A lone tyrosine stands on a helix at the binding site of ExbD, a biopolymer transporter protein from Xanthomonadales. Around it and along the neighbouring strands lie several acidic side chains and a few small or nonpolar ones.

Target: MLLAACGSKAVVVPNVAQAPNIPATFDVTLLADKDNQFDFDGAPLTPEDLRGAFRYRIEEHLPMSTVLLKRGEKQKIKKEHMSTLARIALEMKFKAFVLENDGAISQLVTELPAAD

Starting binder: NDDDFLDDELEYIRQFLRNYRRGERGGRERSREERRRRRRRLRFLLRMLDYVLRRRRELRAAARRAA

The predicted pose of the binder on its target:
């Protein structure tokens, strides 16, 4: 059983292919913010803040199955934003999506680098 | 478990509040937008604190009834 932390790093490999099961609405929408933060309902949250907010939603039985990441007004989506959200999505068992610059929505997946 | 998560979250928010007060005194270089963003984050974390304290009271009360 390989549950050891040694050598296990989550690598986000965004898939630009359009997924056929993209939902019409999302339970949570986040905006990319500076310093690897996420704007949630107008509040700039660190990854740790975000985990707390999502745990709250889950424990209160609020919908938390789908999360959309969009660029912020002053912050483009960076690879670190995508990595962070993908790891949290894997940890907390929700589906994460990204709004691309062309308006397409792609699903954000977690992949180990040995896929090549 | 729920108790461990709530205790960890409480300590995180308390540490944030101590640091926030210190940062208010030394924040001469913050822009108006940055101050507004800090306040919004503060308000969010205060709501989470209220939730955490309420939930802890509920869990403790339930444990007393079960004993």
């Amino acid at each position: 059983m390989l549950l050891a932390a040694c050598g296990s790093k989550a690598v986000v490999v965004p898939n630009v292919a359009q997924a056929p099961n993209i939902p019409a609405t999302f339970d949570v929408t986040l905006l990319a913010d500076k310093d690897n933060q996420f704007d949630f309902d107008g509040a700039p949250l660190t990854p740790e803040d975000l985990r707390g907010a999502f745990r709250y939603r889950i424990e209160e039985h609020l919908p938390m199955s789908t999360v959309l990441l969009k660029r912020g007004e002053k912050q483009k989506i960076k690879k670190e934003h995508m990595s962070t959200l993908a790891r949290i999505a894997l940890e907390m068992k929700f589906k994460a999506f990204v709004l691309e610059n062309d308006g397409a929505i792609s699903q954000l997946v977690t992949e180990l680098p040995a896929a090549d | 478990n729920d108790d461990d998560f709530l205790d960890d979250e409480l300590e995180y928010i308390r540490q944030f509040l101590r640091n926030y007060r210190r940062g208010e005194r030394g924040g001469r270089e913050r822009s108006r937008e940055e101050r507004r963003r800090r306040r919004r984050r503060l308000r969010f974390l205060l709501r989470m604190l209220d939730y955490v304290l309420r939930r802890r009271r509920e869990l403790r009360a339930a444990a007393r009834r079960a004993a």

Every structure and binding verdict here comes from computation, not experiment. The 67-residue binder has two helices joined by a loop and starts without a reliable predicted placement on the target. Each design alters the best design so far, and changes always refer to binder residues.

True or false: with E33→D, E34→I, R41→E and M48→I, design 1 is expected to bind less well than the start.

Prediction: True, it binds less well. All four changes lie in the second helix. Neither version docks convincingly, so contacts cannot explain the decline.

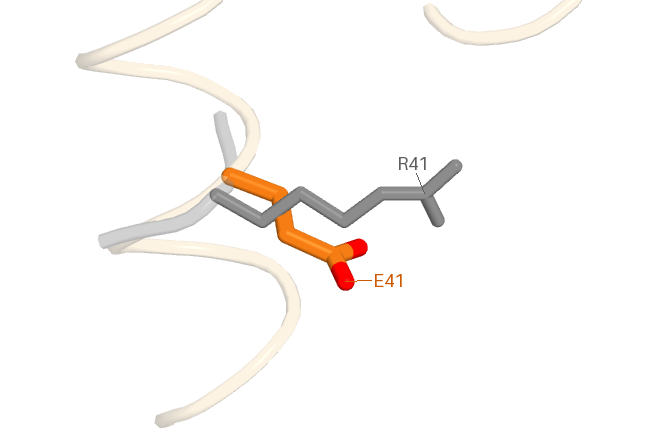
R41→E, with the old binder laid onto the new pose and no target residue near enough to draw; close-ups show old side chains gray, new ones orange and target residues blue. The close-ups each come from a single predicted structure, whose polar contacts are dashed; some don't hold up in repeat predictions, and the text doesn't count them.

Can design 2, with F16→K, R41→Y and L42→R, out-bind the starting design?

Prediction: Yes, by a wide margin, and all three changes carry forward. The binder now has a defined placement. Its Y41, in the second helix, rests against target P44 and L45 and hydrogen-bonds to target D49. Tyrosine suits this spot, offering a ring for nonpolar neighbours and a hydroxyl for the acid. Binder K16 and R42 make no lasting contact, though they may contribute indirectly.

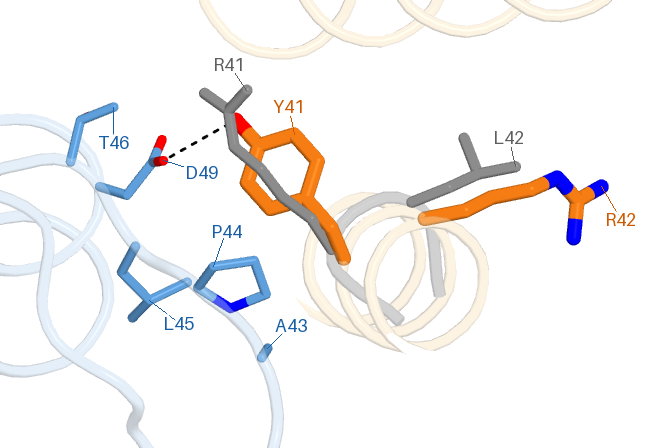
R41→Y and L42→R beside target P44, L45 and D49.

Do K16→E, Y20→F, M48→K and Y51→D in design 3 reduce the modelled affinity?

Prediction: Yes, sharply, and the placement becomes unreliable. In the best design so far, binder M48 lies against target G52 and Y56, the site's tyrosine, while binder Y51 touches Y56 and hydrogen-bonds to target E59. Putting charges at both positions at once may spoil that packing. Positions 16 and 20 have no contact to lose, but E16 brings negative charge to an acidic target.

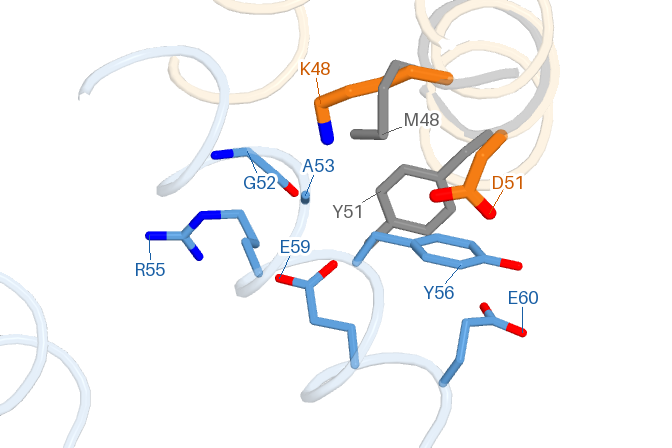
M48→K and Y51→D, laid onto the earlier pose, near target G52, Y56 and E59.

State whether design 4, with R30→L, Y41→R, M48→A and Y51→W, looks favourable or unfavourable for binding.

Prediction: Unfavourable. Binder R41 forms a salt bridge with target D49 but gives up L45, and the small A48 keeps target Y56 but loses G52. Binder W51 moves the hydrogen bond from target E59 to E60, while loop position 30 stays clear. The lost packing probably outweighs the new polar contacts.

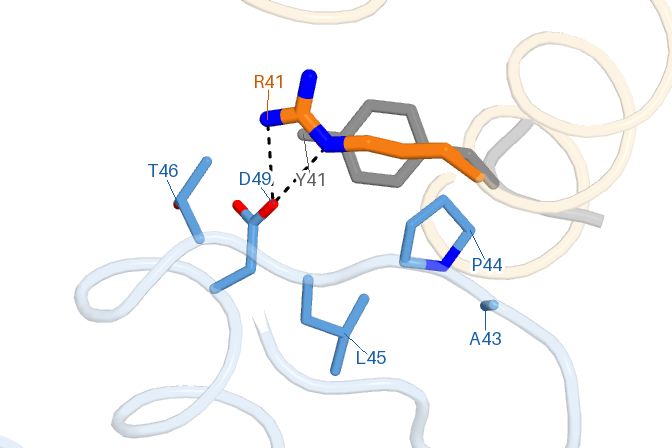
Y41→R beside target P44, L45 and D49.

Is predicted binding lost with F5→Y, Y12→R, E34→Y and Y51→F in design 5?

Prediction: No, it's roughly preserved, and the changes are not kept. In the first helix, Y5 adds a hydrogen bond to target R55, R12 trades a hydrogen bond to target D49 for a salt bridge with E48, and K16 now pairs with D49. Binder F51 still touches target Y56 and E59 but has no hydroxyl to bond with, and Y34 stays clear. Gains and losses may cancel.

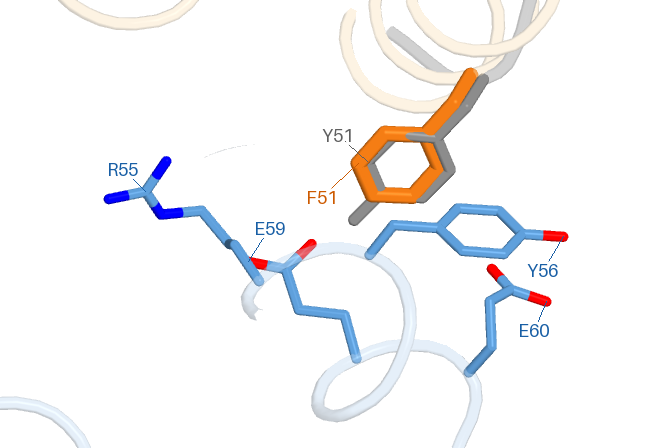
Y51→F beside target Y56 and E59.

True or false: with E34→Q, R40→G and Y51→E, design 6 is expected to bind less well than the best design so far.

Prediction: True, much less well. Binder G40 only grazes target G42 and A43, which arginine covers, and glycine also tends to destabilize helices. Binder E51 keeps target Y56 but loses its fellow acid E59, and binder M48 slips off G52. Position 34 remains out of contact. New links from binder F44 to target A43 and binder R47 to target D41 evidently do not compensate.

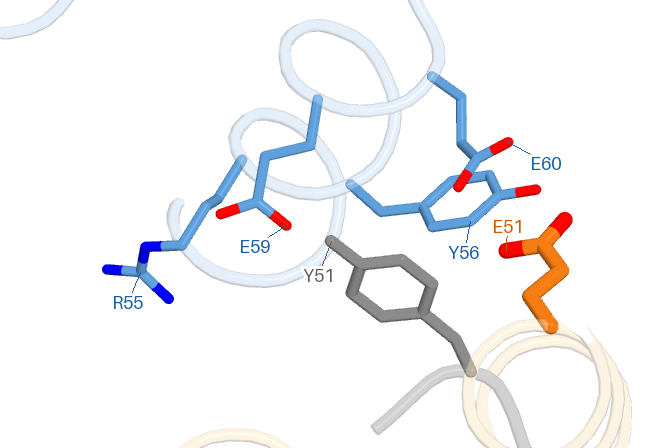
Y51→E near target Y56 and E59.

Can design 7, with F44→M, M48→R and R55→E, out-bind the best design so far?

Prediction: No, it falls far short and no longer docks convincingly. The changes remove the F44 ring from target L45, D49 and A53, put a charge where M48 meets target G52 and Y56, and replace the binder's salt bridge to target E59 with a like charge. Any of these could hurt.

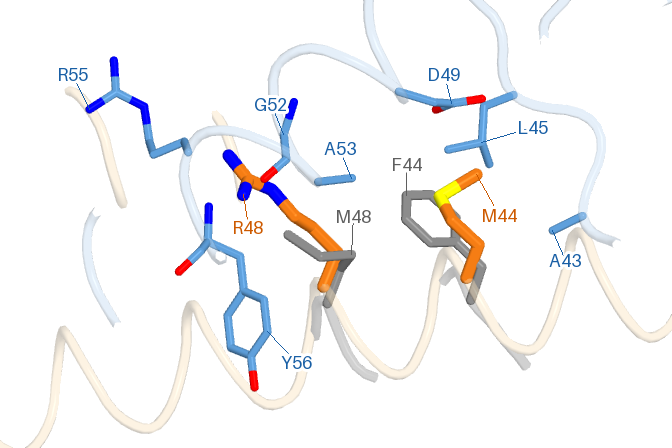
F44→M and M48→R, laid onto the earlier pose, near target L45, G52, A53 and Y56.

Do D8→A, Y41→Q and Y51→W in design 8 reduce the modelled affinity?

Prediction: Yes, they reduce it. Binder Q41 hydrogen-bonds to the backbone of target P44 but loses L45 and D49, a plausible cost of removing the ring. Binder W51 spreads across target R55, Y56, E59 and E60, and binder K16 pairs with D49, yet these gains seem insufficient. Position 8 stays off the interface.

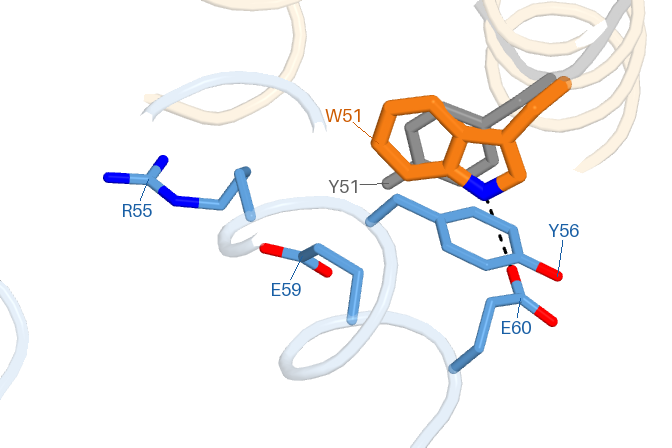
Y51→W beside target R55, Y56, E59 and E60.

State whether design 9, with F5→L, K16→Q, R37→T and R40→N, looks favourable or unfavourable for binding.

Prediction: Strongly unfavourable, with no dependable placement. The shorter, neutral replacements cannot reproduce the salt bridge from binder R37 to target D33, and may not reach target G42, A43 and P44 as the two arginines do. The F5 ring also leaves target R55. Shedding three positive charges, K16 included, probably weakens attraction to this acidic surface.

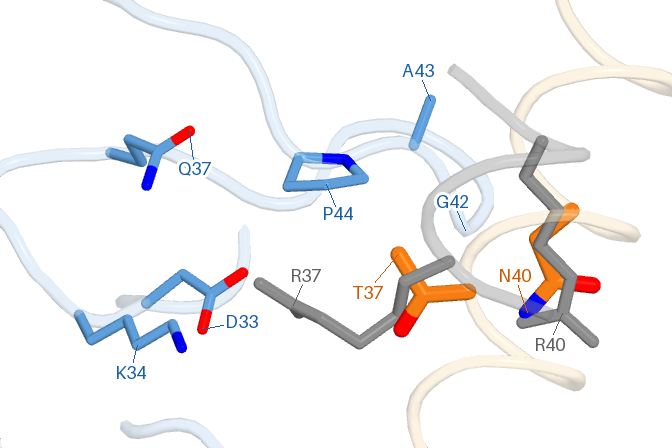
R37→T and R40→N near target D33, G42, A43 and P44.

Is predicted binding lost with Y41→A, Y51→M and R55→N in design 10?

Prediction: Yes, binding declines steeply and the placement becomes uncertain. Alanine lacks the ring and hydroxyl that engage target P44, L45 and D49. The other two changes remove the binder's hydrogen bond and salt bridge to target E59. Weakening two separate patches together likely explains the size of the drop.

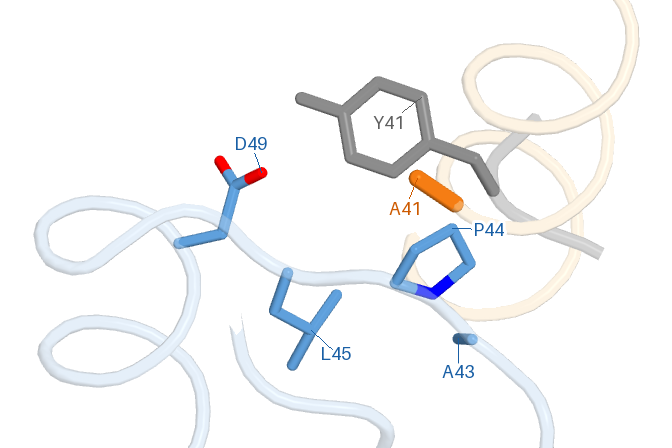
Y41→A near target P44, L45 and D49.

True or false: with E9→Y, Y41→Q and Y51→W, design 11 is expected to bind less well than the best design so far.

Prediction: False; it binds about as well, and is not kept. Binder Q41 and W51 behave as in design 8. Binder Y9 settles against target E48 and G52, whereas glutamate only brushes G52 and R55. Binder D2 pairs with target R55, though close to the like-charged E59, and binder K16 pairs with D49. The added ring may offset the lost one, but restoring D8 could also matter.

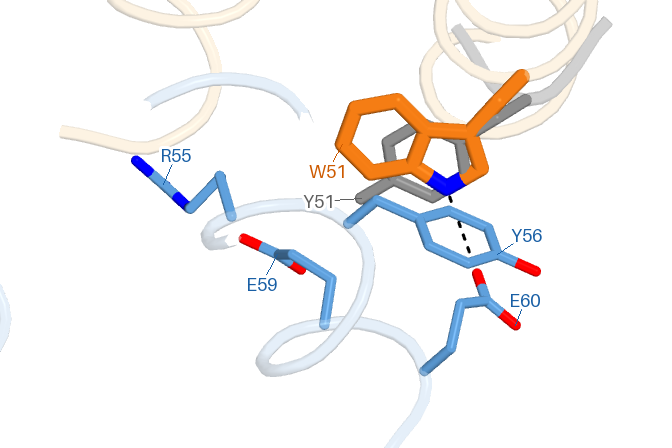
Y51→W beside target R55, Y56, E59 and E60.

Can design 12, with R37→K and M48→W, out-bind the best design so far?

Prediction: Yes, it can, and both changes carry forward. Binder K37 preserves the salt bridge to target D33 and the contact with P44. Binder W48 lies over target D49 and G52, where methionine touches G52 and Y56. Glycine leaves room for a broad ring to approach the helix, so tryptophan is the likelier contributor, although it is not tested alone.

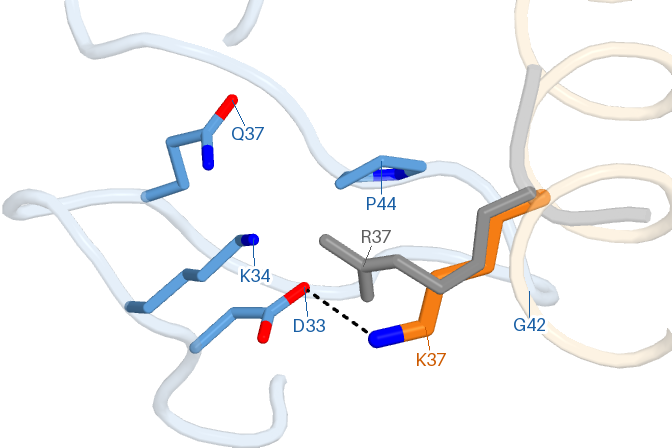
R37→K beside target D33 and P44.

Do K37→R, W48→R and Y51→D in design 13 reduce the modelled affinity?

Prediction: Yes, they reduce it. Binder R37 keeps target D33 and adds a hydrogen bond to Q37, though it nears the positive K34. Binder R48 bonds to the backbone of target G52 and touches Y56, while binder D51 keeps Y56 but loses E59. Binder K16 gains target E48, but binder R40 and F44 lose A43 and D49 respectively. Thinner packing is a plausible cause.

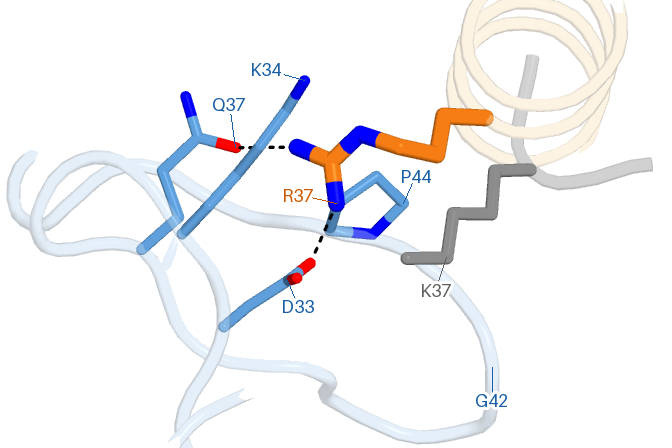
K37→R beside target D33, K34, Q37 and P44.

State whether design 14, with D2→E, G27→A, K37→R and Y51→D, looks favourable or unfavourable for binding.

Prediction: Favourable, and all four changes carry forward. Binder R37 repeats its contacts from design 13, and D51 now hydrogen-bonds to target Y56. The binder shifts, bringing its F5 and E9 against Y56 while its Y12 lets go of target E48 and D49. Binder E2 and loop residue A27 stay clear. The contrast with design 13 suggests that keeping W48 matters, though those two remote changes could also help.

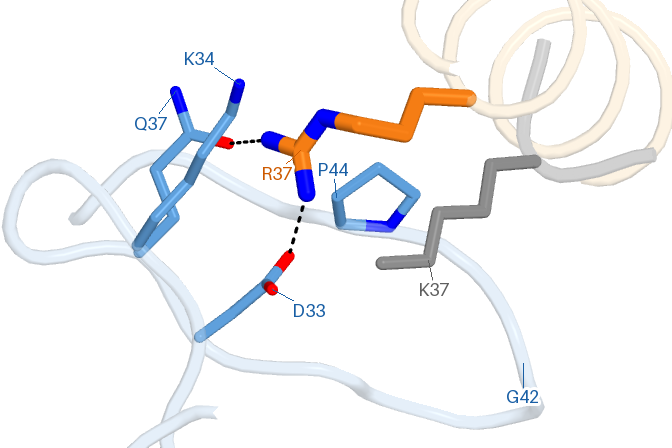
K37→R near target D33, K34, Q37 and P44.

Is predicted binding lost with K16→L, E34→D, R40→A and D51→H in design 15?

Prediction: Yes, binding declines. Binder L16 and A40 forfeit salt bridges to target D49 and D39, and D34 loses a faint touch on target K34. Binder H51 hydrogen-bonds to target E59 and E60, and binder R37 picks up D39, but the binder shifts and its F5 and E9 leave Y56. The lost charge pairs and first-helix packing probably dominate.

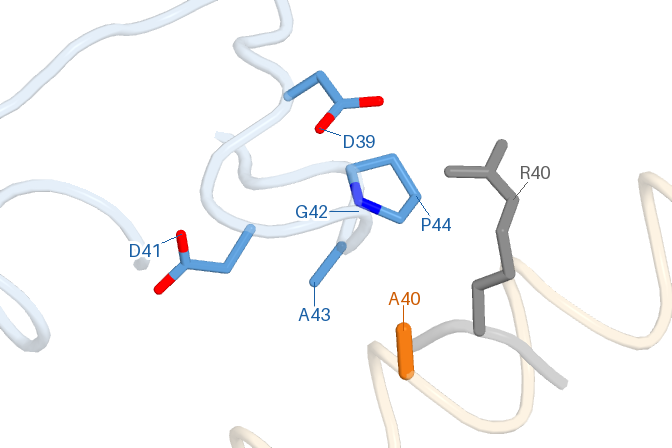
R40→A near target D39, G42, A43 and P44.

True or false: with K16→E, R43→E, W48→R and R64→A, design 16 is expected to bind less well than the best design so far.

Prediction: True, far less well, with no trustworthy placement. Binder E16 puts an acid where lysine pairs with target D49, and R48 removes the ring covering target G52, A53 and Y56. Both are plausible causes. Binder positions 43 and 64 have no contacts to lose but also shed positive charge.

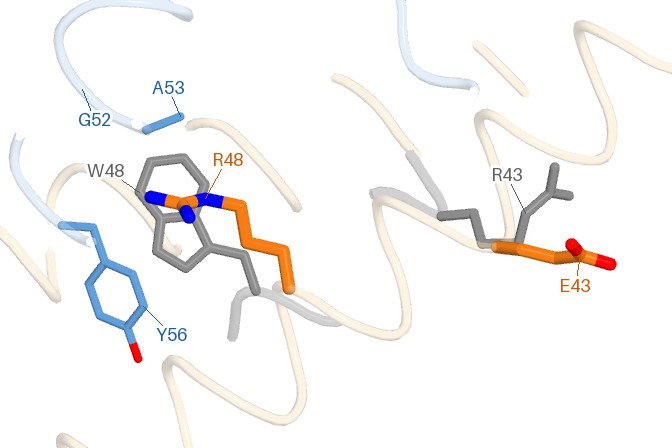
W48→R and R43→E, with target G52, A53 and Y56.

Can design 17, with E9→Q, R21→E and R39→E, out-bind the best design so far?

Prediction: No, it roughly ties, and is not kept. Binder Q9 stays against target Y56, trading a salt bridge with R55 for a hydrogen bond to the G52 backbone. Binder Y12 regains target E48 and D49, while binder K16 and D51 lose their polar links. The two charge reversals lie off the interface and appear tolerated, so where a charge sits seems to matter more than the total.

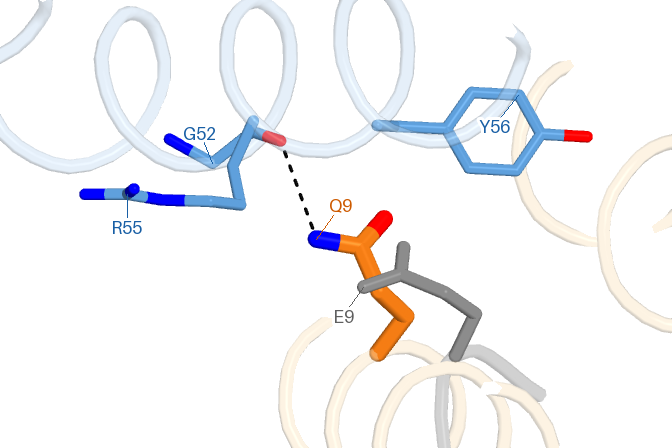
E9→Q beside target G52, R55 and Y56.

Do E34→W, R37→N and R40→Q in design 18 reduce the modelled affinity?

Prediction: Yes, greatly, and the binder no longer docks reliably. Neutral amides cannot replace the arginines' salt bridges to target D33 and D39, and W34 adds bulk where glutamate merely skims target K34. The echo of design 9 points to the arginine pair without isolating either member.

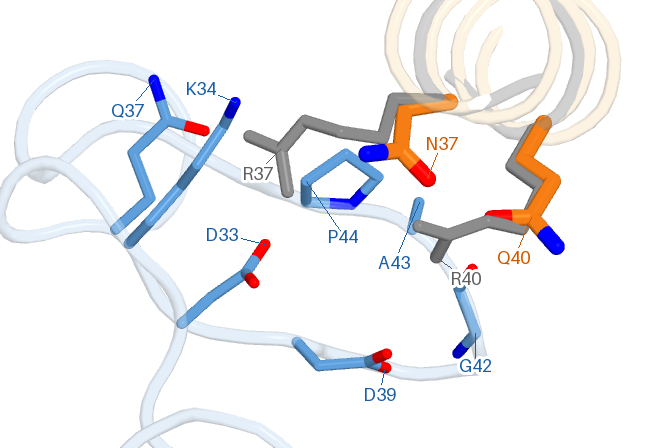
R37→N and R40→Q, laid onto the earlier pose, near target D33, Q37, D39 and P44.

Design 14 is the best overall, with a confidently modelled interface and far better predicted binding than the start. It carries D2→E, F16→K, G27→A, R41→Y, L42→R, M48→W and Y51→D.

Final binder: NEDDFLDDELEYIRQKLRNYRRGERGARERSREERRRRRRYRRFLLRWLDDVLRRRRELRAAARRAA

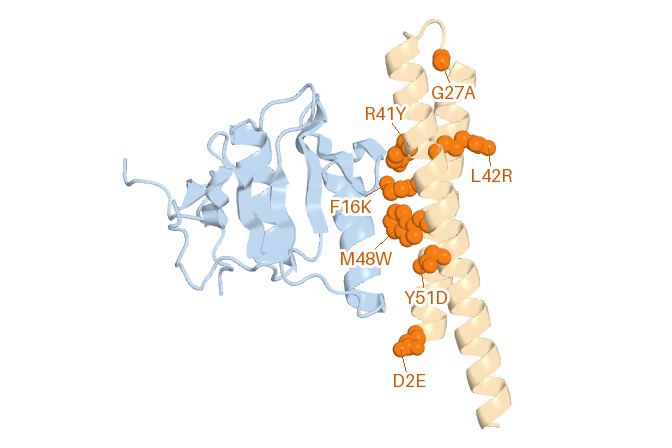
The final complex, target pale blue and binder pale orange, with side chains that differ from the start as orange spheres.

The predictions favor an aromatic core on the binder's second helix: Y41 against target L45 and D49, F44 over target F40, A43 and L45, and W48 across target G52, A53 and Y56. Around it they favor long, positive side chains facing acids, with binder positions 37, 40, 16 and 55 meeting target D33, D39, D49 and E60 respectively. Binder F5, E9, D51 and V52 help enclose target Y56, although positions 9 and 51 accept varied chemistry depending on their neighbours.

The predictions argue against removing the ring at binder position 41, placing a small or charged residue at 48, an acid at 16, or shorter, neutral residues at 37 and 40. Because every design combines changes, these preferences remain inferences.